Side chains at the interface of a minibinder and a bacterial multidrug transporter

The surface covered by this binder was mostly helical, a mix of leucines and positively charged side chains that took in a short loop and the very end of the chain. It belonged to a bacterial protein annotated as a multidrug transporter, and the sequence used may represent just one domain.

Target sequence: MISERDWKLFRKRLPEWQERHMQALLDEYVAIIAGDGNPSTKFWKLEGRLKKDVRHVGVQAEMSRSRMDLNLLCLLREKAITTSDLDGFSDELKTYLADLQK

The starting minibinder, 91 residues long: SSYFEYPEDLVFFIRQAVLSTEEGEEIKKEILKAAEENDKDALIAATEKLFRAYLPEGNKDAVDKAISDMREMVENNFEKVKKLVLKELSQ

Computed backbone of the complex, before any changes:
């Protein structure tokens, strides 16, 4: 299933995707801080989000060849990437992942 | 081929599914309870419930395959899966 070409491309793209995803998360945290509500409500909402978000693949993925398919699936499900981000990956891999996105 | 080559892959996927599913924390409790009680069938049932909540309904065959691959992993590697679940999901 895992081609050398797909693996090389994944290794190149994953850090870029994680930086983009973490920026999107930071933007959401700013919205929480600036939003309506009591300071305590916002504080504990932010703490809850950070605690959850640090465990997502979009923040904490290992560069694992054997788990590449699962990492890509998780990135799609958490919306850290879209199907357009898979441009350049093999058609077999893109089809395999698309089966679990509809 | 299987979505899960090793028990670690399955438990990693379960953890990610818990994080990304609205009911994930409640189902995690069921999975942990099944593991603590050494109950293979309950572990499979709770994990299936998680997969059906996490994965989209639009491709039933793909969802059924993921569940089948999970069931096979648990059936063949229950002690390892149980140990990993208790280690990785209990925080």
């Amino acid at each position: 299933m895992i081609s050398e070409r797909d693996w090389k491309l994944f290794r190149k793209r994953l850090p870029e995707w994680q930086e983009r995803h973490m920026q999107a998360l930071l933007d959401e945290y700013v919205a929480i801080i600036a939003g309506d509500g009591n300071p305590s409500t916002k504080f504990w909402k932010l703490e809850g989000r950070l605690k959850k978000d640090v465990r997502h693949v979009g923040v904490q993925a290992e560069m694992s060849r054997s788990r590449m398919d699962l990492n890509l699936l998780c990135l799609l499900r958490e919306k850290a990437i879209t199907t357009s981000d898979l441009d350049g990956f093999s058609d077999e891999l893109k089809t395999y992942l698309a089966d679990l996105q509809k | 081929s299987s979505y899960f080559e090793y028990p670690e892959d399955l438990v990693f996927f379960i953890r990610q599914a818990v994080l990304s599913t609205e009911e994930g924390e409640e189902i995690k409790k069921e999975i942990l309870k099944a593991a603590e009680e050494n109950d293979k069938d309950a572990l499979i049932a709770a994990t299936e419930k998680l997969f059906r909540a996490y994965l989209p309904e639009g491709n039933k065959d793909a969802v059924d395959k993921a569940i089948s691959d999970m069931r096979e992993m648990v059936e063949n590697n229950f002690e390892k899966v149980k140990k990993l679940v208790l280690k990785e999901l209990s925080q």

Every structure here was computed, and every verdict on binding was inferred from those models rather than measured. Each design was compared with the reference, meaning the best-ranked sequence up to that point.

In the starting model, the binder's first helix lay across the target from Arg67 and Leu70, past Cys74 and Val57, to Arg55 and Lys52. Its third helix met target Arg77, while the following loop and fourth helix covered target Asp99 through Lys102.

The first design changed Asp9 to Tyr and Leu19 to Asp, both in the first helix, and scored below the starting sequence. Asp9 had formed a salt bridge with target Arg67, while Leu19 had rested on target Arg55 and made a backbone hydrogen bond to Lys52. With both replaced, the binder could not be placed reliably, and the effects of the two substitutions could not be separated.

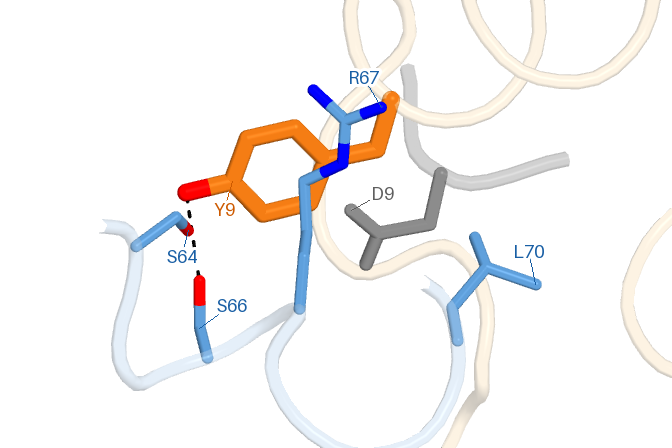
Asp9 to Tyr near target Ser66, Arg67 and Leu70, with the old side chain in gray, the new one in orange and target residues in blue. Dashes in these pictures mark polar contacts in a single prediction; the text goes by what most predictions agree on, which may be fewer bonds.

Phe12 to Tyr together with Pro56 to Lys was predicted to be tolerated, leaving the reference unchanged. In the first helix, Phe12 had lain against target Val57 and Arg67; tyrosine kept Arg67 and hydrogen-bonded to Asn71. Pro56, in the loop after the third helix, had touched target Arg77 and Leu100 through Lys102, whereas lysine found no lasting partner. A gain at one site may have offset a loss at the other.

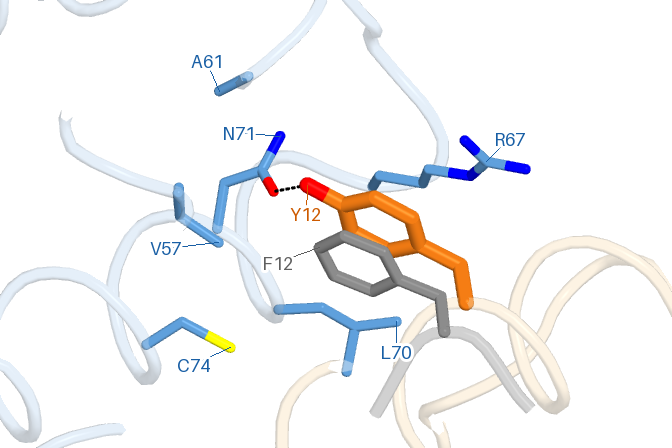
Phe12 to Tyr among target Val57, Arg67, Leu70, Asn71 and Cys74.

Arg15 to Trp with Ala66 to Val was predicted to bind far better, and this design became the reference. Arg15, in the first helix, had held its positive charge near target Arg55, and the neutral tryptophan packed against that residue instead. In the fourth helix, Ala66 had made no consistent contact, but the larger valine reached target Leu100. Both changes made chemical sense, and this comparison alone could not divide the credit.

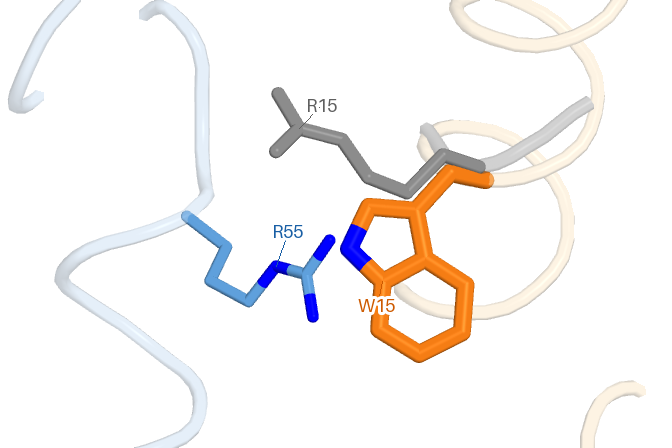
Arg15 to Trp beside target Arg55.

Glu5 to Met, in the binder's opening loop, was favored by the calculation and carried forward. Glutamate had only grazed target Ser66, while methionine settled against it. A flexible, uncharged side chain costs less to remove from water than a carboxylate, which may explain the gain, although contacts also shifted elsewhere.

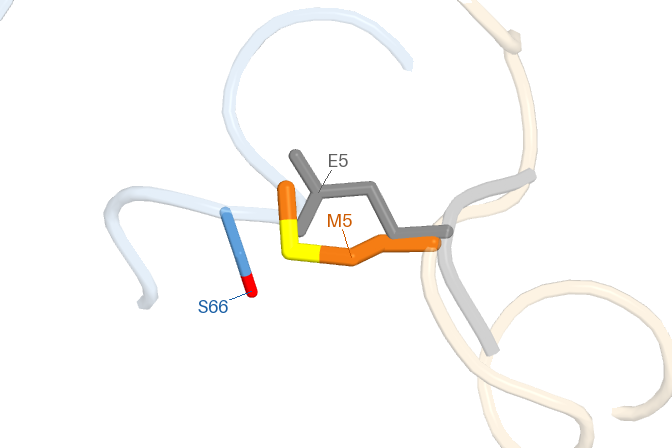
Glu5 to Met beside target Ser66.

Pro56 to Gln scored below this reference. The proline now made only glancing contact with target Arg77, and glutamine held no stable contact. So small a loss hardly explained the result. Proline restricts the backbone, so it may have helped to shape the loop.

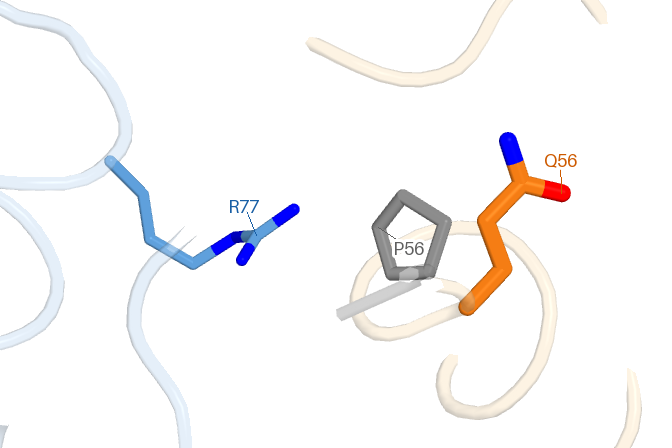
Pro56 to Gln near target Arg77.

The design combining Tyr54 to Trp and Leu55 to Phe was expected to be a much weaker binder. At the end of the third helix, tryptophan preserved the tyrosine's packing and backbone hydrogen bond with target Arg77 and added Cys74. Next door, Leu55 had touched target Leu73, whereas phenylalanine lay against Arg77 and Leu100. The larger rings still found partners, but one or both may have fitted the space poorly.

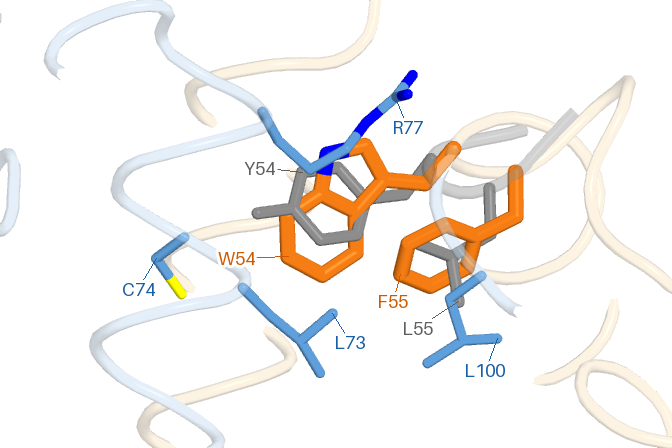
Tyr54 to Trp and Leu55 to Phe with target Leu73, Cys74, Arg77 and Leu100.

Glu8 to Tyr, in the first helix, was strongly disfavored. Glutamate had scarcely touched target Arg67, and tyrosine made fuller contact with it. Opposite charges attract without touching, however, so the loss of a negative charge near this arginine may have outweighed the added packing.

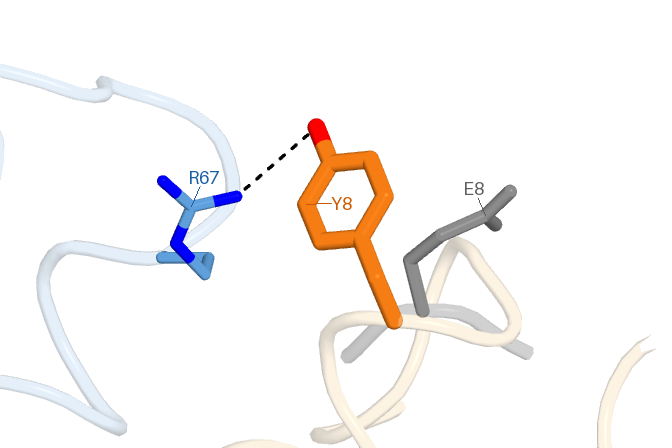
Glu8 to Tyr beside target Arg67.

Changing Phe12 to Met was predicted to be very damaging. The ring had covered target Val57 and Arg67, while methionine turned to Leu70 instead. Since tyrosine had been tolerated here as part of a pair, the position seemed to call for a broad aromatic face that could lie along the arginine.

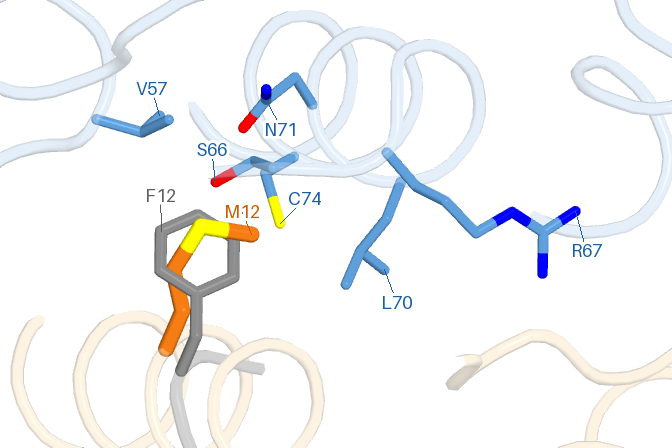
Phe12 to Met among target Val57, Arg67, Leu70 and Cys74.

With Gln16 changed to Asn, the design was predicted to bind worse. From the first helix, glutamine had hydrogen-bonded to the backbone of target Arg55 and Val57 and nestled against His56, Val57 and Cys74. Asparagine retained only Cys74. It carries the same amide on a chain one carbon shorter, probably too short to reach the target backbone.

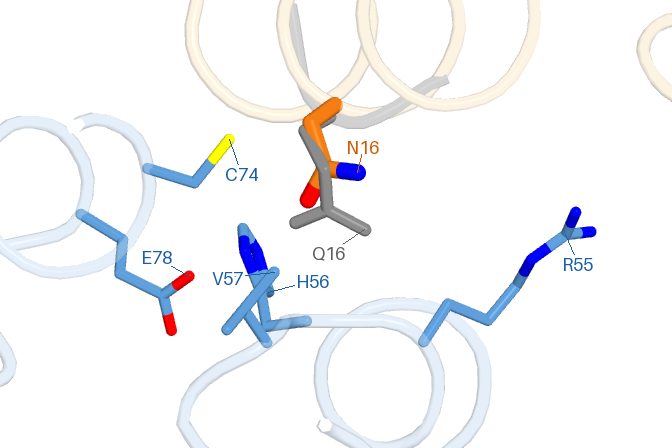
Gln16 to Asn with target Arg55, His56, Val57 and Cys74.

Tyr54 to Trp on its own scored far below the reference. The contacts with target Arg77 survived, and the indole added Leu73 and Cys74. Elsewhere, binder Met5 lost target Ser66, binder Gln16 lost target His56, and binder Val66 lost target Leu100, suggesting that the bulky ring had shifted how the binder sat. Tryptophan was thus enough to cause a large drop without the Phe55 that had accompanied it earlier.

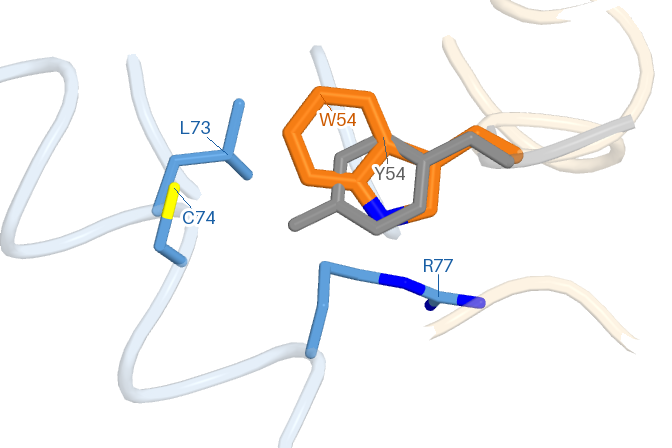
Tyr54 to Trp beside target Leu73, Cys74 and Arg77.

Leu19 to Arg was heavily disfavored by the calculation. Leucine had leaned on target Arg55 and His56, with its backbone bonded to Lys52, and the arginine variant had no dependable placement on the target. Charge repulsion was one possible cause. Yet a design containing the oppositely charged Asp19 had also lost its placement, so the missing hydrophobic packing may have been the common factor.

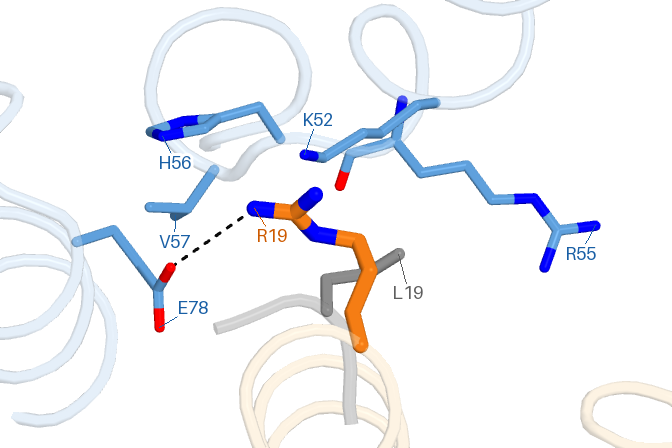
Leu19 to Arg near target Lys52, Arg55 and His56.

Ala62 to Gly, in the fourth helix, was expected to give a far weaker binder. Alanine had sat against target Asp99 and Leu100, while glycine merely brushed Leu100. Removing the methyl group probably cost both close packing and helix stability, since glycine makes the backbone more flexible.

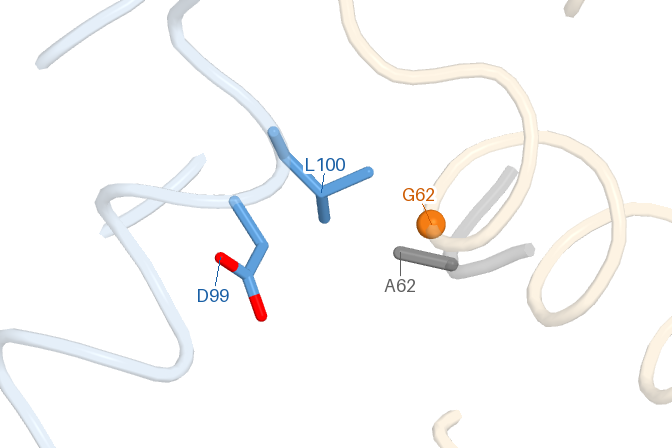
Ala62 to Gly beside target Asp99 and Leu100.

Tyr3 to Ala paired with Phe13 to Tyr scored far below the reference. In the opening loop, Tyr3 had contacted target Tyr96 and Leu100, and in the first helix Phe13 had occupied the patch formed by target Leu70, Leu73 and Cys74. The new model left the binder's position uncertain. A hydroxyl is costly to bury in such nonpolar surroundings, but this design alone could not show which substitution was responsible.

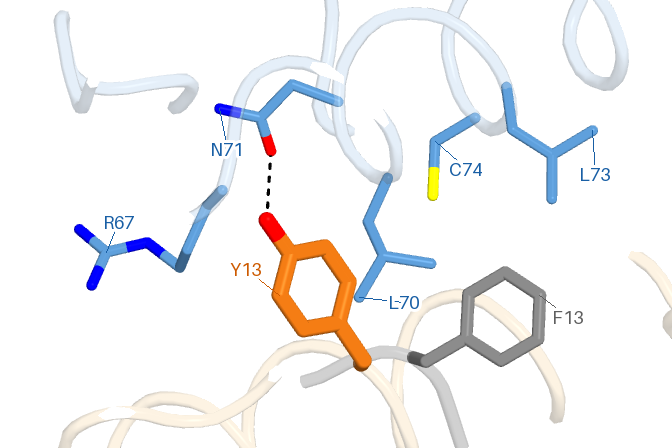
Phe13 to Tyr among target Leu70, Asn71, Leu73 and Cys74.

Asp9 to Asn was predicted to be neutral and was not kept. The salt bridge to target Arg67 gave way to hydrogen bonds with Ser66 and Arg67, along with packing against the arginine. A similarly sized amide apparently made up for the missing charge.

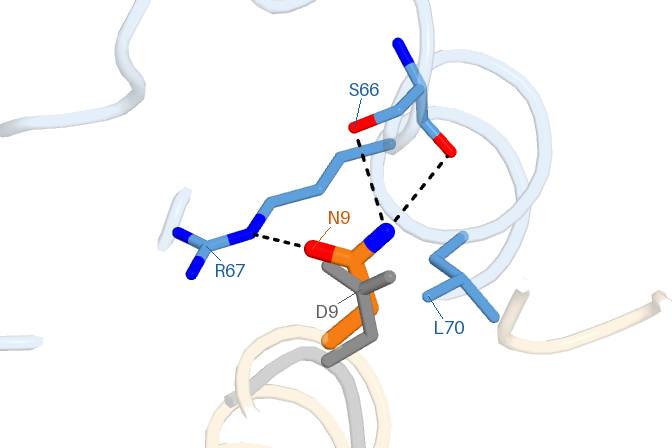
Asp9 to Asn with target Ser66, Arg67 and Leu70.

Changing Trp15 back to Arg was predicted to be advantageous, and gave the new reference. Arginine packed against target Arg55 as tryptophan had, while bringing like charges together again. Binder Phe12 gained contact with target Cys74 and binder Gln16 lost some of its hold on the target loop, so the contacts offered no clear explanation. The result did imply that Val66 had driven the earlier gain from Trp15 and Val66 together.

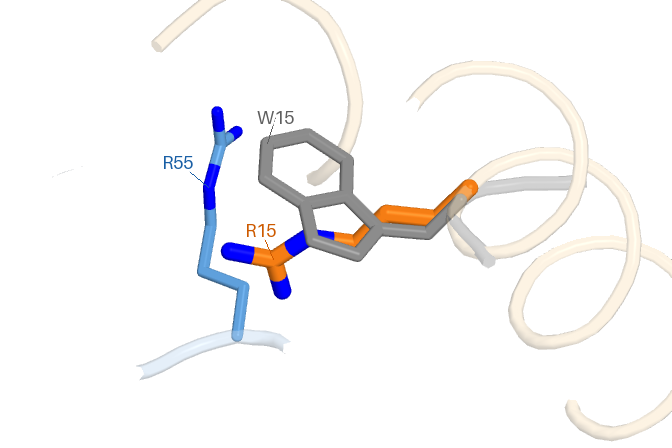
Trp15 to Arg beside target Arg55.

Leu19 to His with Asn59 to Tyr was predicted to bind much worse. Leu19 had lain against target Lys52, Arg55 and His56. Asn59, in the loop before the fourth helix, had touched target Asp99 and shared a backbone hydrogen bond with it. No trustworthy arrangement of the complex emerged, as with the other replacements of Leu19, although Tyr59 may also have contributed.

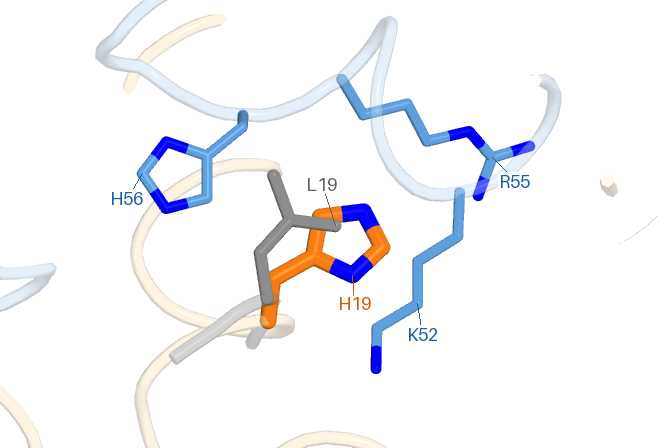
Leu19 to His near target Lys52, Arg55 and His56.

The calculation disfavored Val63 to Phe, in the fourth helix. Both side chains only skimmed target Leu100, so the interface contacts did not account for the difference. The larger ring may have been awkward to accommodate within the binder itself.

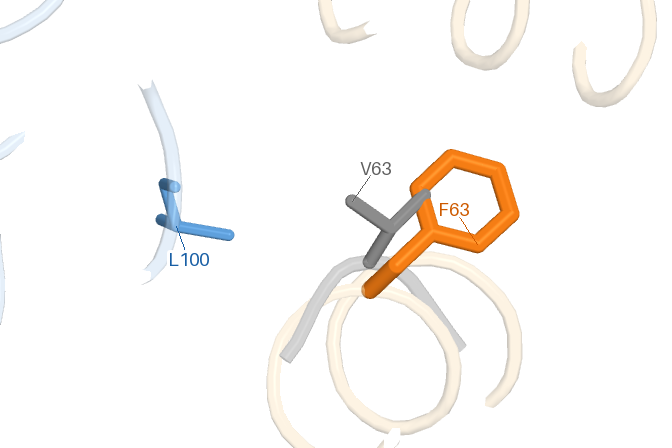
Val63 to Phe near target Leu100.

Tyr3 to Ala alone scored above the reference and was kept. Tyrosine had packed against target Tyr96 and Leu100, while alanine made only light contact with Leu70 and Tyr96, leaving the gain unexplained by contacts. Although the background differed at binder position 15, the result pointed to Phe13 to Tyr as the likely source of harm in the earlier pair.

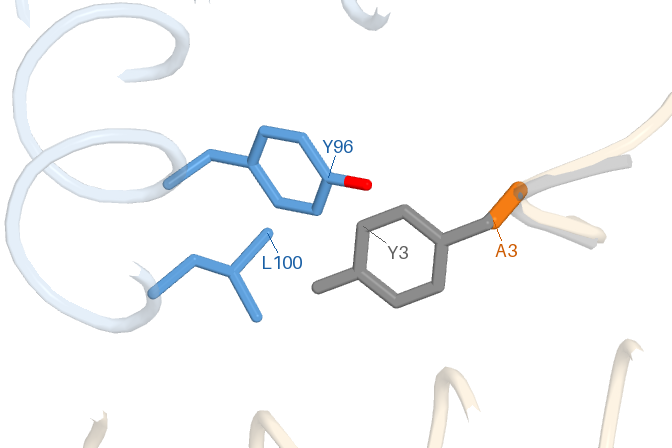
Tyr3 to Ala beside target Tyr96 and Leu100.

That design was the best overall and ranked far above the start, with a confidently modelled interface. It carried Tyr3 to Ala, Glu5 to Met and Ala66 to Val, with position 15 back at its original arginine.

Final sequence: SSAFMYPEDLVFFIRQAVLSTEEGEEIKKEILKAAEENDKDALIAATEKLFRAYLPEGNKDAVDKVISDMREMVENNFEKVKKLVLKELSQ

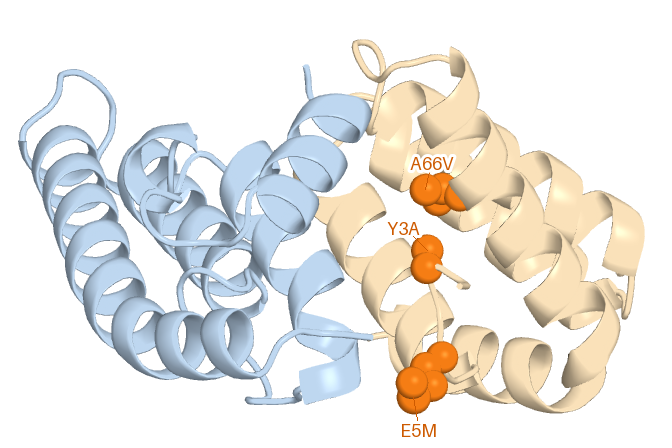
The whole final complex, with the target in pale blue, the binder in pale orange and the changed side chains Ala3, Met5 and Val66 as orange spheres.

The predictions favored a first helix with an aromatic ring at position 12 against target Arg67, phenylalanine at 13 on target Leu70, Leu73 and Cys74, glutamine at 16 to reach the target backbone, and leucine at 19 against target Arg55 and His56. Near target Arg67, they preferred glutamate to tyrosine at binder position 8 and accepted either aspartate or asparagine at 9.

Across the rest of the interface, they favored binder Tyr54 on target Arg77, proline in the loop at 56, and compact nonpolar side chains, Ala62 and Val66, around target Leu100. The opening loop did best with alanine at 3 and methionine at 5, the latter against target Ser66. The predictions argued against charged or polar replacements for binder Leu19, a hydroxyl at 13, shorter side chains at 16 or 62, and bulkier rings at 15, 54 or 63. On this surface, a side chain that touched more of the target was often predicted to do worse than a smaller one.